Student: The target is Bacterial toxin 50 domain-containing protein: MIGARISNKQLRHIKDRQEWIQRGQGSYMESMDDAQKVLDAMHSGDANILGRTKQGHLVVEYDGVTGFNNNPVAGFTDQSTNVFMIKGTAKPSVVPTSPTWKQQ

The starting nanobody, numbered sequentially, is: QVQLVESGGGLVQAGGSLRLSCAASGSLSGFSSMGWYRQAPGKQRELVAVILRSGSTIYADSVEGRSTISSDNAKNTVYLQLSSLKPEDTAVYYCNANKLRLSRGTGSIVYWGQGTQVTVSS

Backbone model:
Amino acid sequence: MIGARISNKQLRHIKDRQEWIQRGQGSYMESMDDAQKVLDAMHSGDANILGRTKQGHLVVEYDGVTGFNNNPVAGFTDQSTNVFMIKGTAKPSVVPTSPTWKQQ
Amino acid sequence: QVQLVESGGGLVQAGGSLRLSCAASGSLSGFSSMGWYRQAPGKQRELVAVILRSGSTIYADSVEGRSTISSDNAKNTVYLQLSSLKPEDTAVYYCNANKLRLSRGTGSIVYWGQGTQVTVSS
């Protein structure tokens, strides 16, 4: 169901890409390769599958990649995290989220 | 310390069916998810099916429509029903379980079984 390859939508979540800047500099990863590593770890069983968001996005934890959560309403800027949402199915992207994420 | 014990593997003809079982030594309520992965010789391990604590499921495209993952909480067991088996399904099948995080995350805890061989002859 979830595709094996990170989609170009990932650029919206890569630090210093024009796509990320234009979207308001939200949560980000440092590279497309880091996003691909998270996705690969989910598919191989090397990531801890934590649950799903209310919107149905799979949430995983993987110690091999650090991402950065930006949630200014909750008071977080550049918050280091090993917890990621996987958005989409055929054309997935990986979006860092709270390191303390819990199933609702 | 949790133990996972797989059973149900074996030799089967193409087009046949198998049910794999994964019995946990403790309550399934301690996991956020349980799932099945497989590894064929010379290939990377790949997800086959995962069931979440909520009952929501995830399937690899290669087995979608030919597999069903389910759980029996009373028996602390997760099942993978495979049908319409193909020679390409030949692999060692591993069960895993991911620990439920009850507090702020300090890292992943994943438990693995020893694996059970499935061999599909043409």

Tutor: All structures and binding effects here are computed predictions rather than experimental measurements.

Student: What happens with Asn96Ser, Ser103Asn and Ser108Gly in CDR3? Asn96 grazes target Gly45, Ser103 has no stable partner, and Ser108 lies against target Asn48 and hydrogen-bonds to the backbone of target Glu61.

Tutor: The design underperforms the starting nanobody in silico. Gly108 only brushes Asn48, and binder Ser56 loses its bond to target Arg52. Removing the hydroxyl at 108 may contribute, though the substitutions aren't separated.

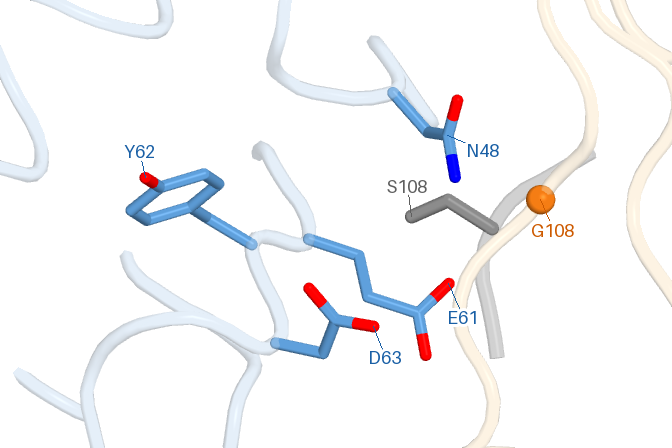
Ser108Gly near target Asn48 and Glu61, with the old side chain gray, the new orange and the target blue. In every panel, a dashed line is a polar contact in that particular model; only those that persist from model to model count as bonds in the text.

Student: And Ser32Trp with Leu52Gln? In CDR1, Ser32 bonds to the target's Ile49 backbone and touches its Leu50. In CDR2, Leu52 rests on target Gly51 and Arg52.

Tutor: That gives a large predicted loss, with no reliable binding arrangement. Tryptophan may crowd the target strand, or glutamine may replace a useful nonpolar contact.

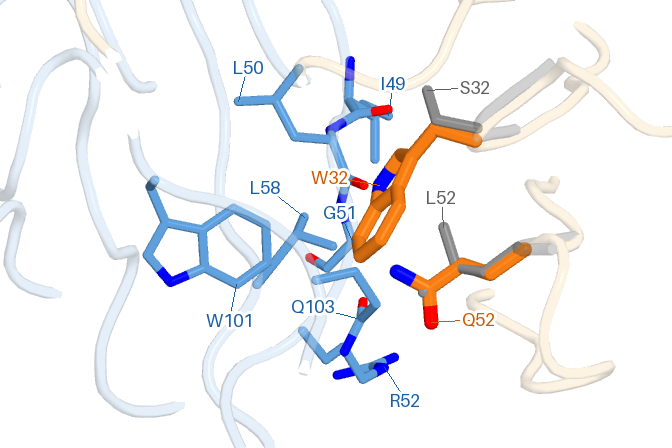
Ser32Trp and Leu52Gln laid onto the earlier pose, near target Ile49, Leu50, Gly51 and Arg52.

Student: What about Asn98Thr alone? This CDR3 asparagine touches target Asn48 and bonds to the backbone of target Ile49.

Tutor: Predicted affinity increases sharply, making this the running best. Thr98 only skims target Asn48, Ile49 and Leu50, while binder Ser108 gains a bond from its backbone to target Glu61. The compact threonine may let the loop settle closer, though the contacts don't fully explain the gain.

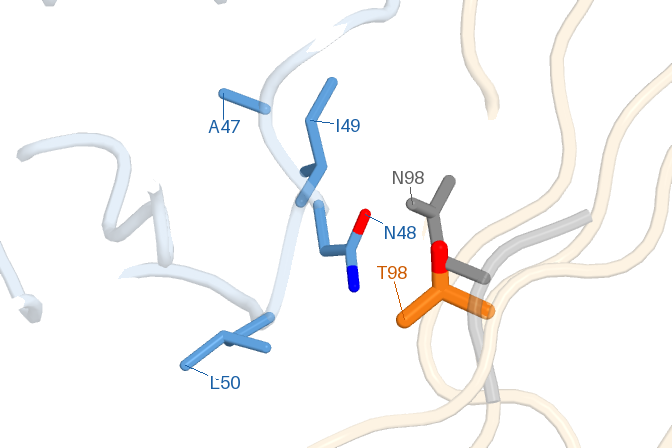
Asn98Thr beside target Asn48, Ile49 and Leu50.

Student: Keeping Thr98, what do Thr57Asp and Gly105Phe do? The Thr57 backbone bonds to target Arg52, and Gly105 grazes target Thr100.

Tutor: They are predicted to be very damaging. Asp57 loses that bond and forms no salt bridge in its place, and Phe105 finds no lasting partner. Losing glycine's flexibility might also strain CDR3.

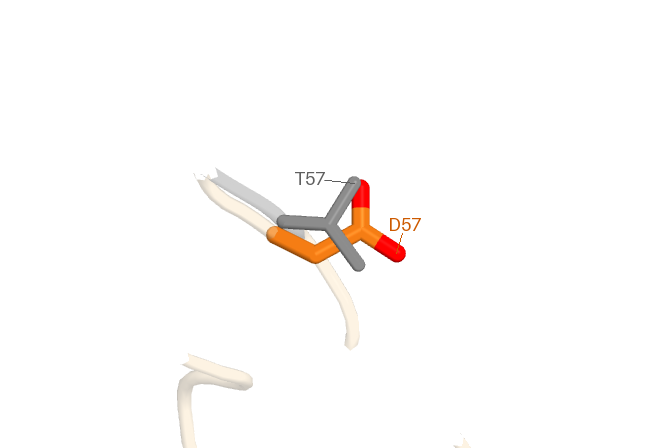
Thr57Asp, with no target residue close enough to draw.

Student: How about Ser33Tyr and Val110Ile? Ser33 nestles against target Ile49 and bonds to its backbone, while Val110 touches target Asn48.

Tutor: The pair falls far below the running best in silico, and its placement is uncertain. I suspect a tyrosine ring cannot fit where serine meets the backbone, but isoleucine may share the blame.

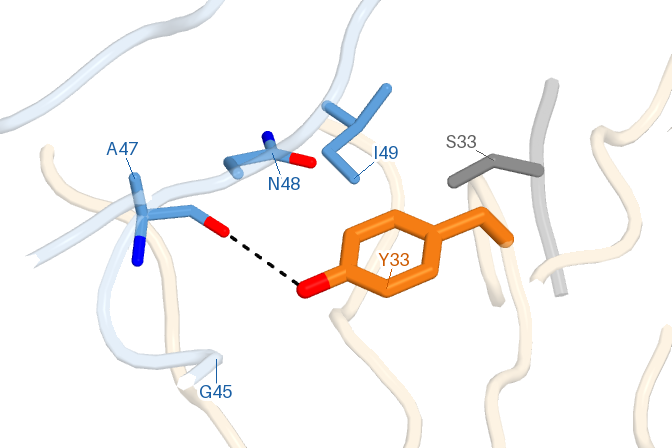
Ser33Tyr near target Asn48 and Ile49.

Student: What of Leu100Arg and Val110Asn in CDR3? Leu100 leans on target Leu50, and Val110 on target Asn48.

Tutor: This is a predicted gain and becomes the running best. Both contacts persist, and Arg100 adds a hydrogen bond to the backbone of target Trp101. Arginine's long stem can stand in for leucine while its tip reaches a polar partner, although Asn110 may also help.

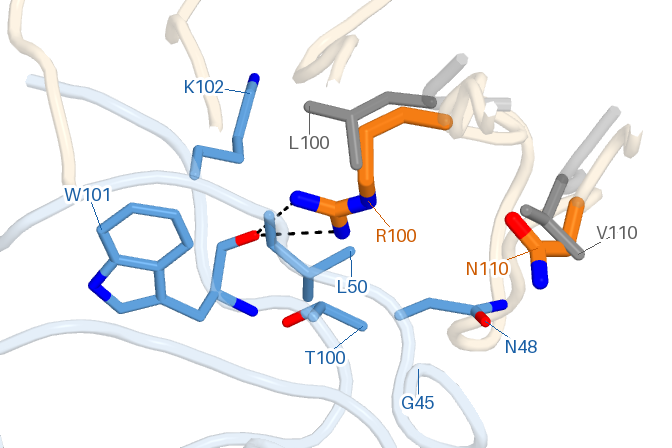
Leu100Arg and Val110Asn among target Asn48, Leu50 and Trp101.

Student: Carrying those forward, what about Ser32Asn, Ser56Asn and Thr57Glu? Ser32 holds target Ile49 and Leu50, while Ser56 and Thr57 bond to target Arg52.

Tutor: Predicted affinity decreases steeply. The nanobody shifts, those bonds disappear, and binder Ser33 lets go of Ile49. Binder Arg100 gains a salt bridge to target Glu61, apparently too little to offset the lost strand contacts.

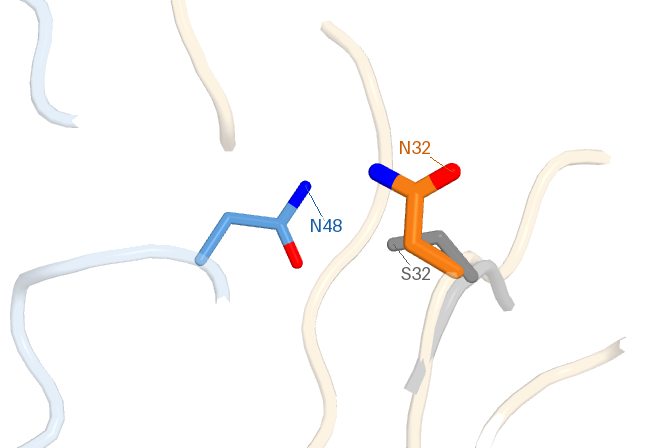
Ser32Asn near target Asn48, with the old binder laid onto the new pose.

Student: And Ser32Asp, Ser56Gln and Ser108Tyr? The first two serines hold the same target strand, and Ser108 now bonds to target Asn48 and Glu61.

Tutor: The design underperforms badly in silico. Tyr108 makes extensive contacts, bonding to the target backbone at Asp46, Glu61 and Asp63. But the pose moves, and both CDR1 bonds to target Ile49 vanish. The new contacts probably cannot replace that anchor.

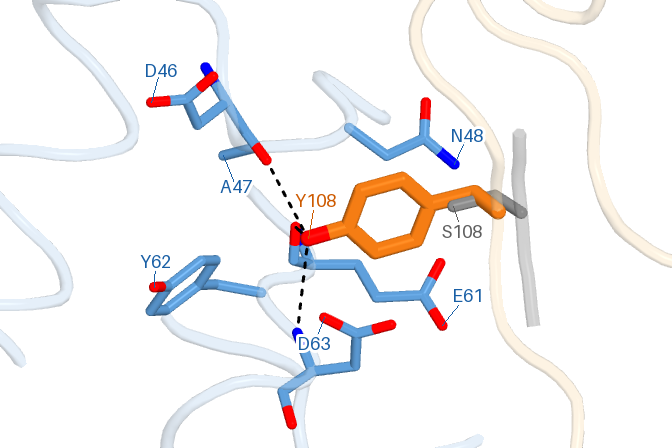
Ser108Tyr near target Asp46, Glu61 and Asp63, with the old binder laid onto the new pose.

Student: What follows from Ser33Gly, Leu52Ile and Ser108Ala? Ser33 bonds to target Ile49, Leu52 covers target Gly51 and Arg52, and Ser108 bonds to target Asn48 and Glu61.

Tutor: A large predicted loss. Ile52 keeps leucine's contacts, but Gly33 and Ala108 lose the serines' hydrogen bonds. This suggests that the hydroxyls matter, and smallness alone is insufficient.

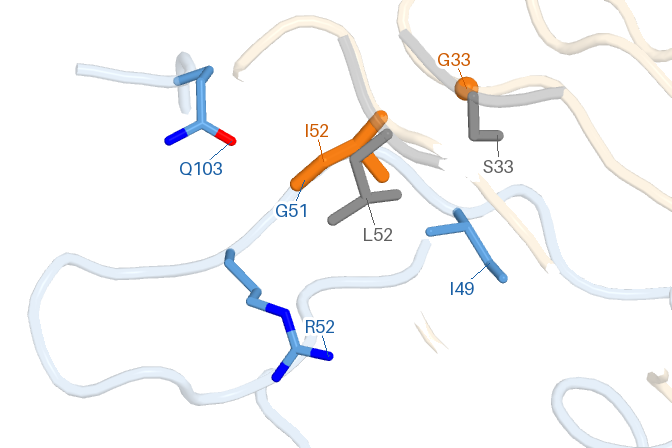
Ser33Gly and Leu52Ile beside target Ile49, Gly51 and Arg52.

Student: How does Tyr59Arg fare? In the running best, this CDR2 tyrosine only brushes target Met1.

Tutor: It is predicted to be tolerated, with no clear change, and isn't kept. Arg59 is just as loosely engaged, so this side chain probably contributes little.

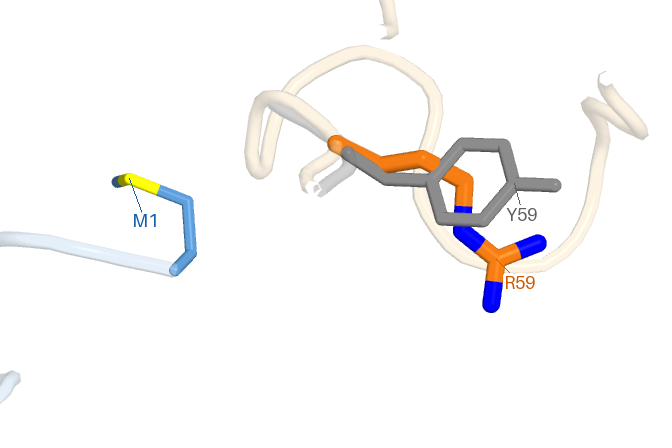
Tyr59Arg near target Met1.

Student: What about Ser32Arg with Arg100Asn? Both original residues touch target Leu50, with Ser32 bonding to target Ile49 and Arg100 to target Trp101.

Tutor: Together they are predicted to be highly damaging. Arg32 keeps serine's contacts, but neighboring Ser33 loses Ile49, and Asn100 has no stable partner. Asparagine may be too short, and Arg32 may displace its neighbor.

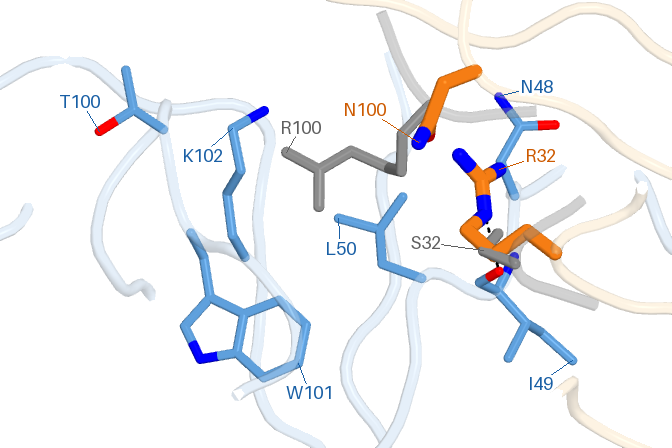
Ser32Arg and Arg100Asn near target Ile49, Leu50 and Trp101.

Student: And Ser32Lys with Leu52Tyr, where serine meets target Ile49 and Leu50, and leucine meets target Gly51 and Arg52?

Tutor: Predicted affinity decreases greatly, and no dependable pose emerges. Both replacements are larger, so crowding along the strand is plausible, though neither can be singled out.

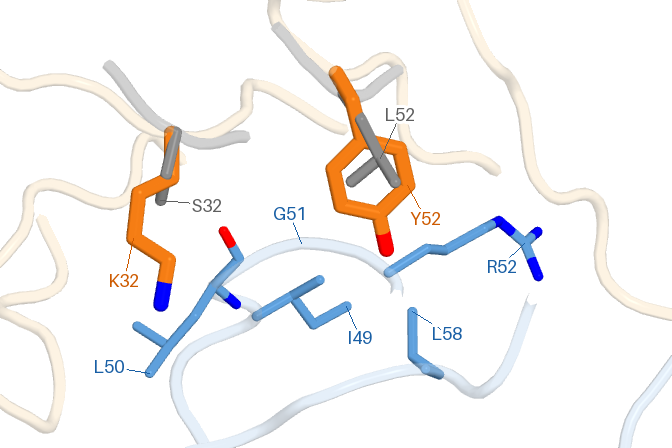
Ser32Lys and Leu52Tyr laid onto the earlier pose, near target Ile49, Leu50, Gly51 and Arg52.

Student: What do Arg100Leu, Ser108Tyr and Asn110Gln do? Arg100 reaches target Leu50 and Trp101, Ser108 bonds to target Asn48 and Glu61, and Asn110 touches Asn48.

Tutor: They bring a heavy predicted loss. Tyr108 again spreads over the target, and Gln110 bonds to the backbone of target Gly45 and Ala47. Yet the nanobody shifts, Leu100 misses Leu50, and CDR1 loses its bonds to target Ile49. Both Tyr108 designs move, hinting that the ring pushes the binder out of register.

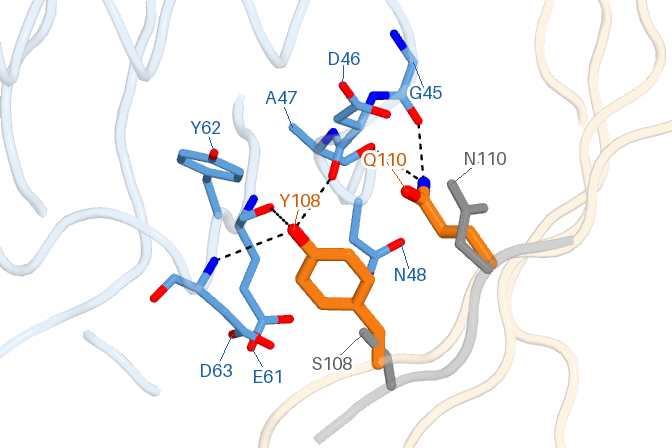
Ser108Tyr and Asn110Gln near target Gly45, Ala47, Asn48 and Glu61, with the old binder laid onto the new pose.

Student: What about Thr106Arg alone? This CDR3 threonine grazes target Pro99 and Thr100.

Tutor: Predicted affinity is essentially unchanged, so the running best stands. Arg106 rests against Pro99, a contact that seems to add little.

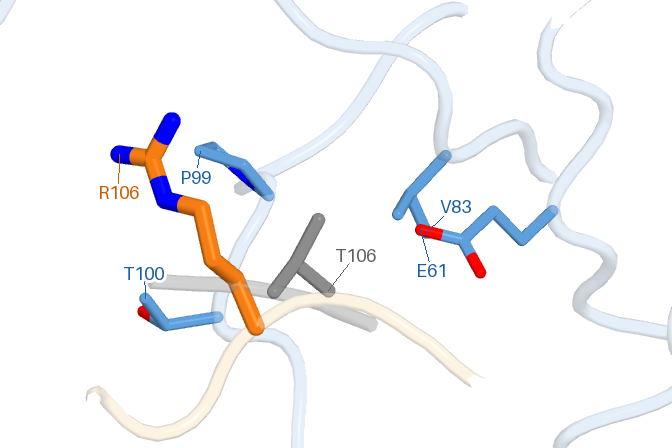
Thr106Arg near target Pro99 and Thr100.

Student: Suppose Thr106Arg joins Ile58Val and Asn110Thr? Thr106 skims target Pro99 and Thr100, Ile58 touches target Met1 and Leu58, and Asn110 touches target Asn48.

Tutor: The combination is predicted to be advantageous and becomes the running best. Thr110 hydrogen-bonds to Asn48, as does the backbone of binder Ser108. Val58 makes only light contact, and Arg106 again meets Pro99. Since Arg106 alone was neutral, the bonds around Asn48 are a plausible explanation, though Val58 may contribute.

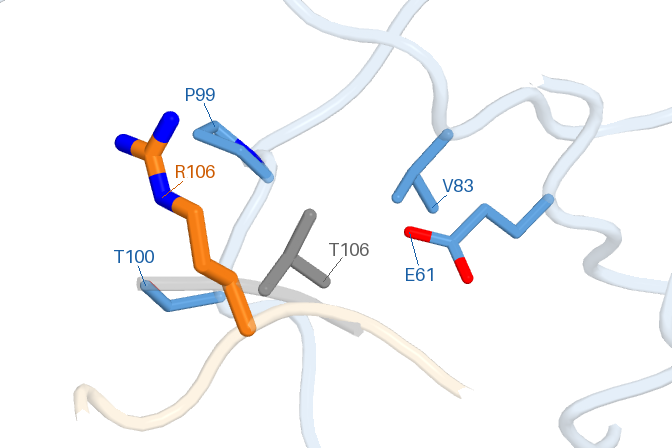
Thr106Arg in the combined design, near target Pro99 and Thr100.

Student: From there, what about Ser33Arg, Val50Ile and Arg106Lys? Ser33 and Val50 both contact target Ile49, and Arg106 lies on target Pro99.

Tutor: The design underperforms severely in silico, without a trustworthy pose. Enlarging both residues against Ile49 may overfill the space, though the lysine's effect is unknown.

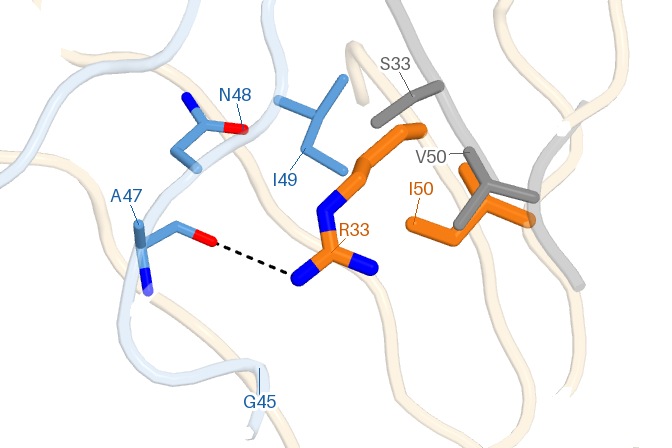
Ser33Arg and Val50Ile near target Asn48 and Ile49.

Student: Which design is best overall?

Tutor: The one carrying Ile58Val, Asn98Thr, Leu100Arg, Thr106Arg and Val110Thr relative to the start. It has a large predicted gain and a confidently modelled interface: QVQLVESGGGLVQAGGSLRLSCAASGSLSGFSSMGWYRQAPGKQRELVAVILRSGSTVYADSVEGRSTISSDNAKNTVYLQLSSLKPEDTAVYYCNATKRRLSRGRGSITYWGQGTQVTVSS

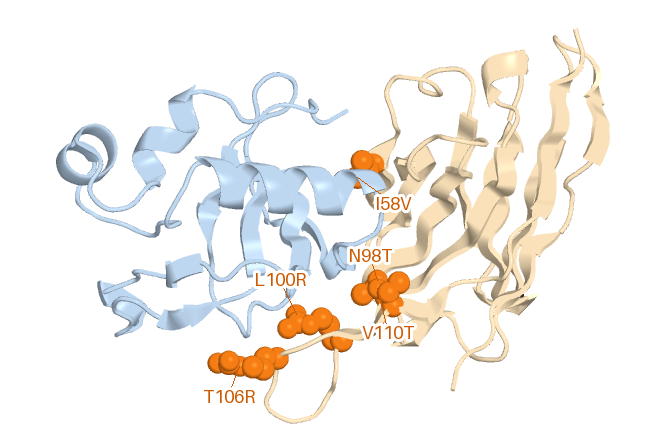
The final complex, with the target pale blue, the binder pale orange and the changed side chains as orange spheres.

Student: So what does this target want from a binder?

Tutor: The predictions favor a close fit along the target strand from Asn48 to Arg52. Binder Ser32 and Ser33 supply small hydroxyl side chains that bond to the Ile49 backbone. Val50 and Leu52 provide nonpolar contact, while Ser56 and the Thr57 backbone hold target Arg52.

In CDR3, they favor compact Thr98, the only substitution advantageous on its own. They also favor a long arginine at 100, spanning target Leu50 and Trp101, and small polar Ser108 and Thr110 at target Asn48, with Ser108 also holding target Glu61. Framework residues Tyr37, Arg45, Leu47 and Trp112, never varied, cover target His43 through Asp46. Binder positions 59 and 106 appear more permissive.

The predictions disfavor bulk at binder positions 32, 33 and 108, removing the hydroxyls at 33 and 108, and acidic residues at 57, although all of these were tested alongside other substitutions. Above all, they disfavor gaining new contacts at the expense of the bonds to the target's Ile49 backbone.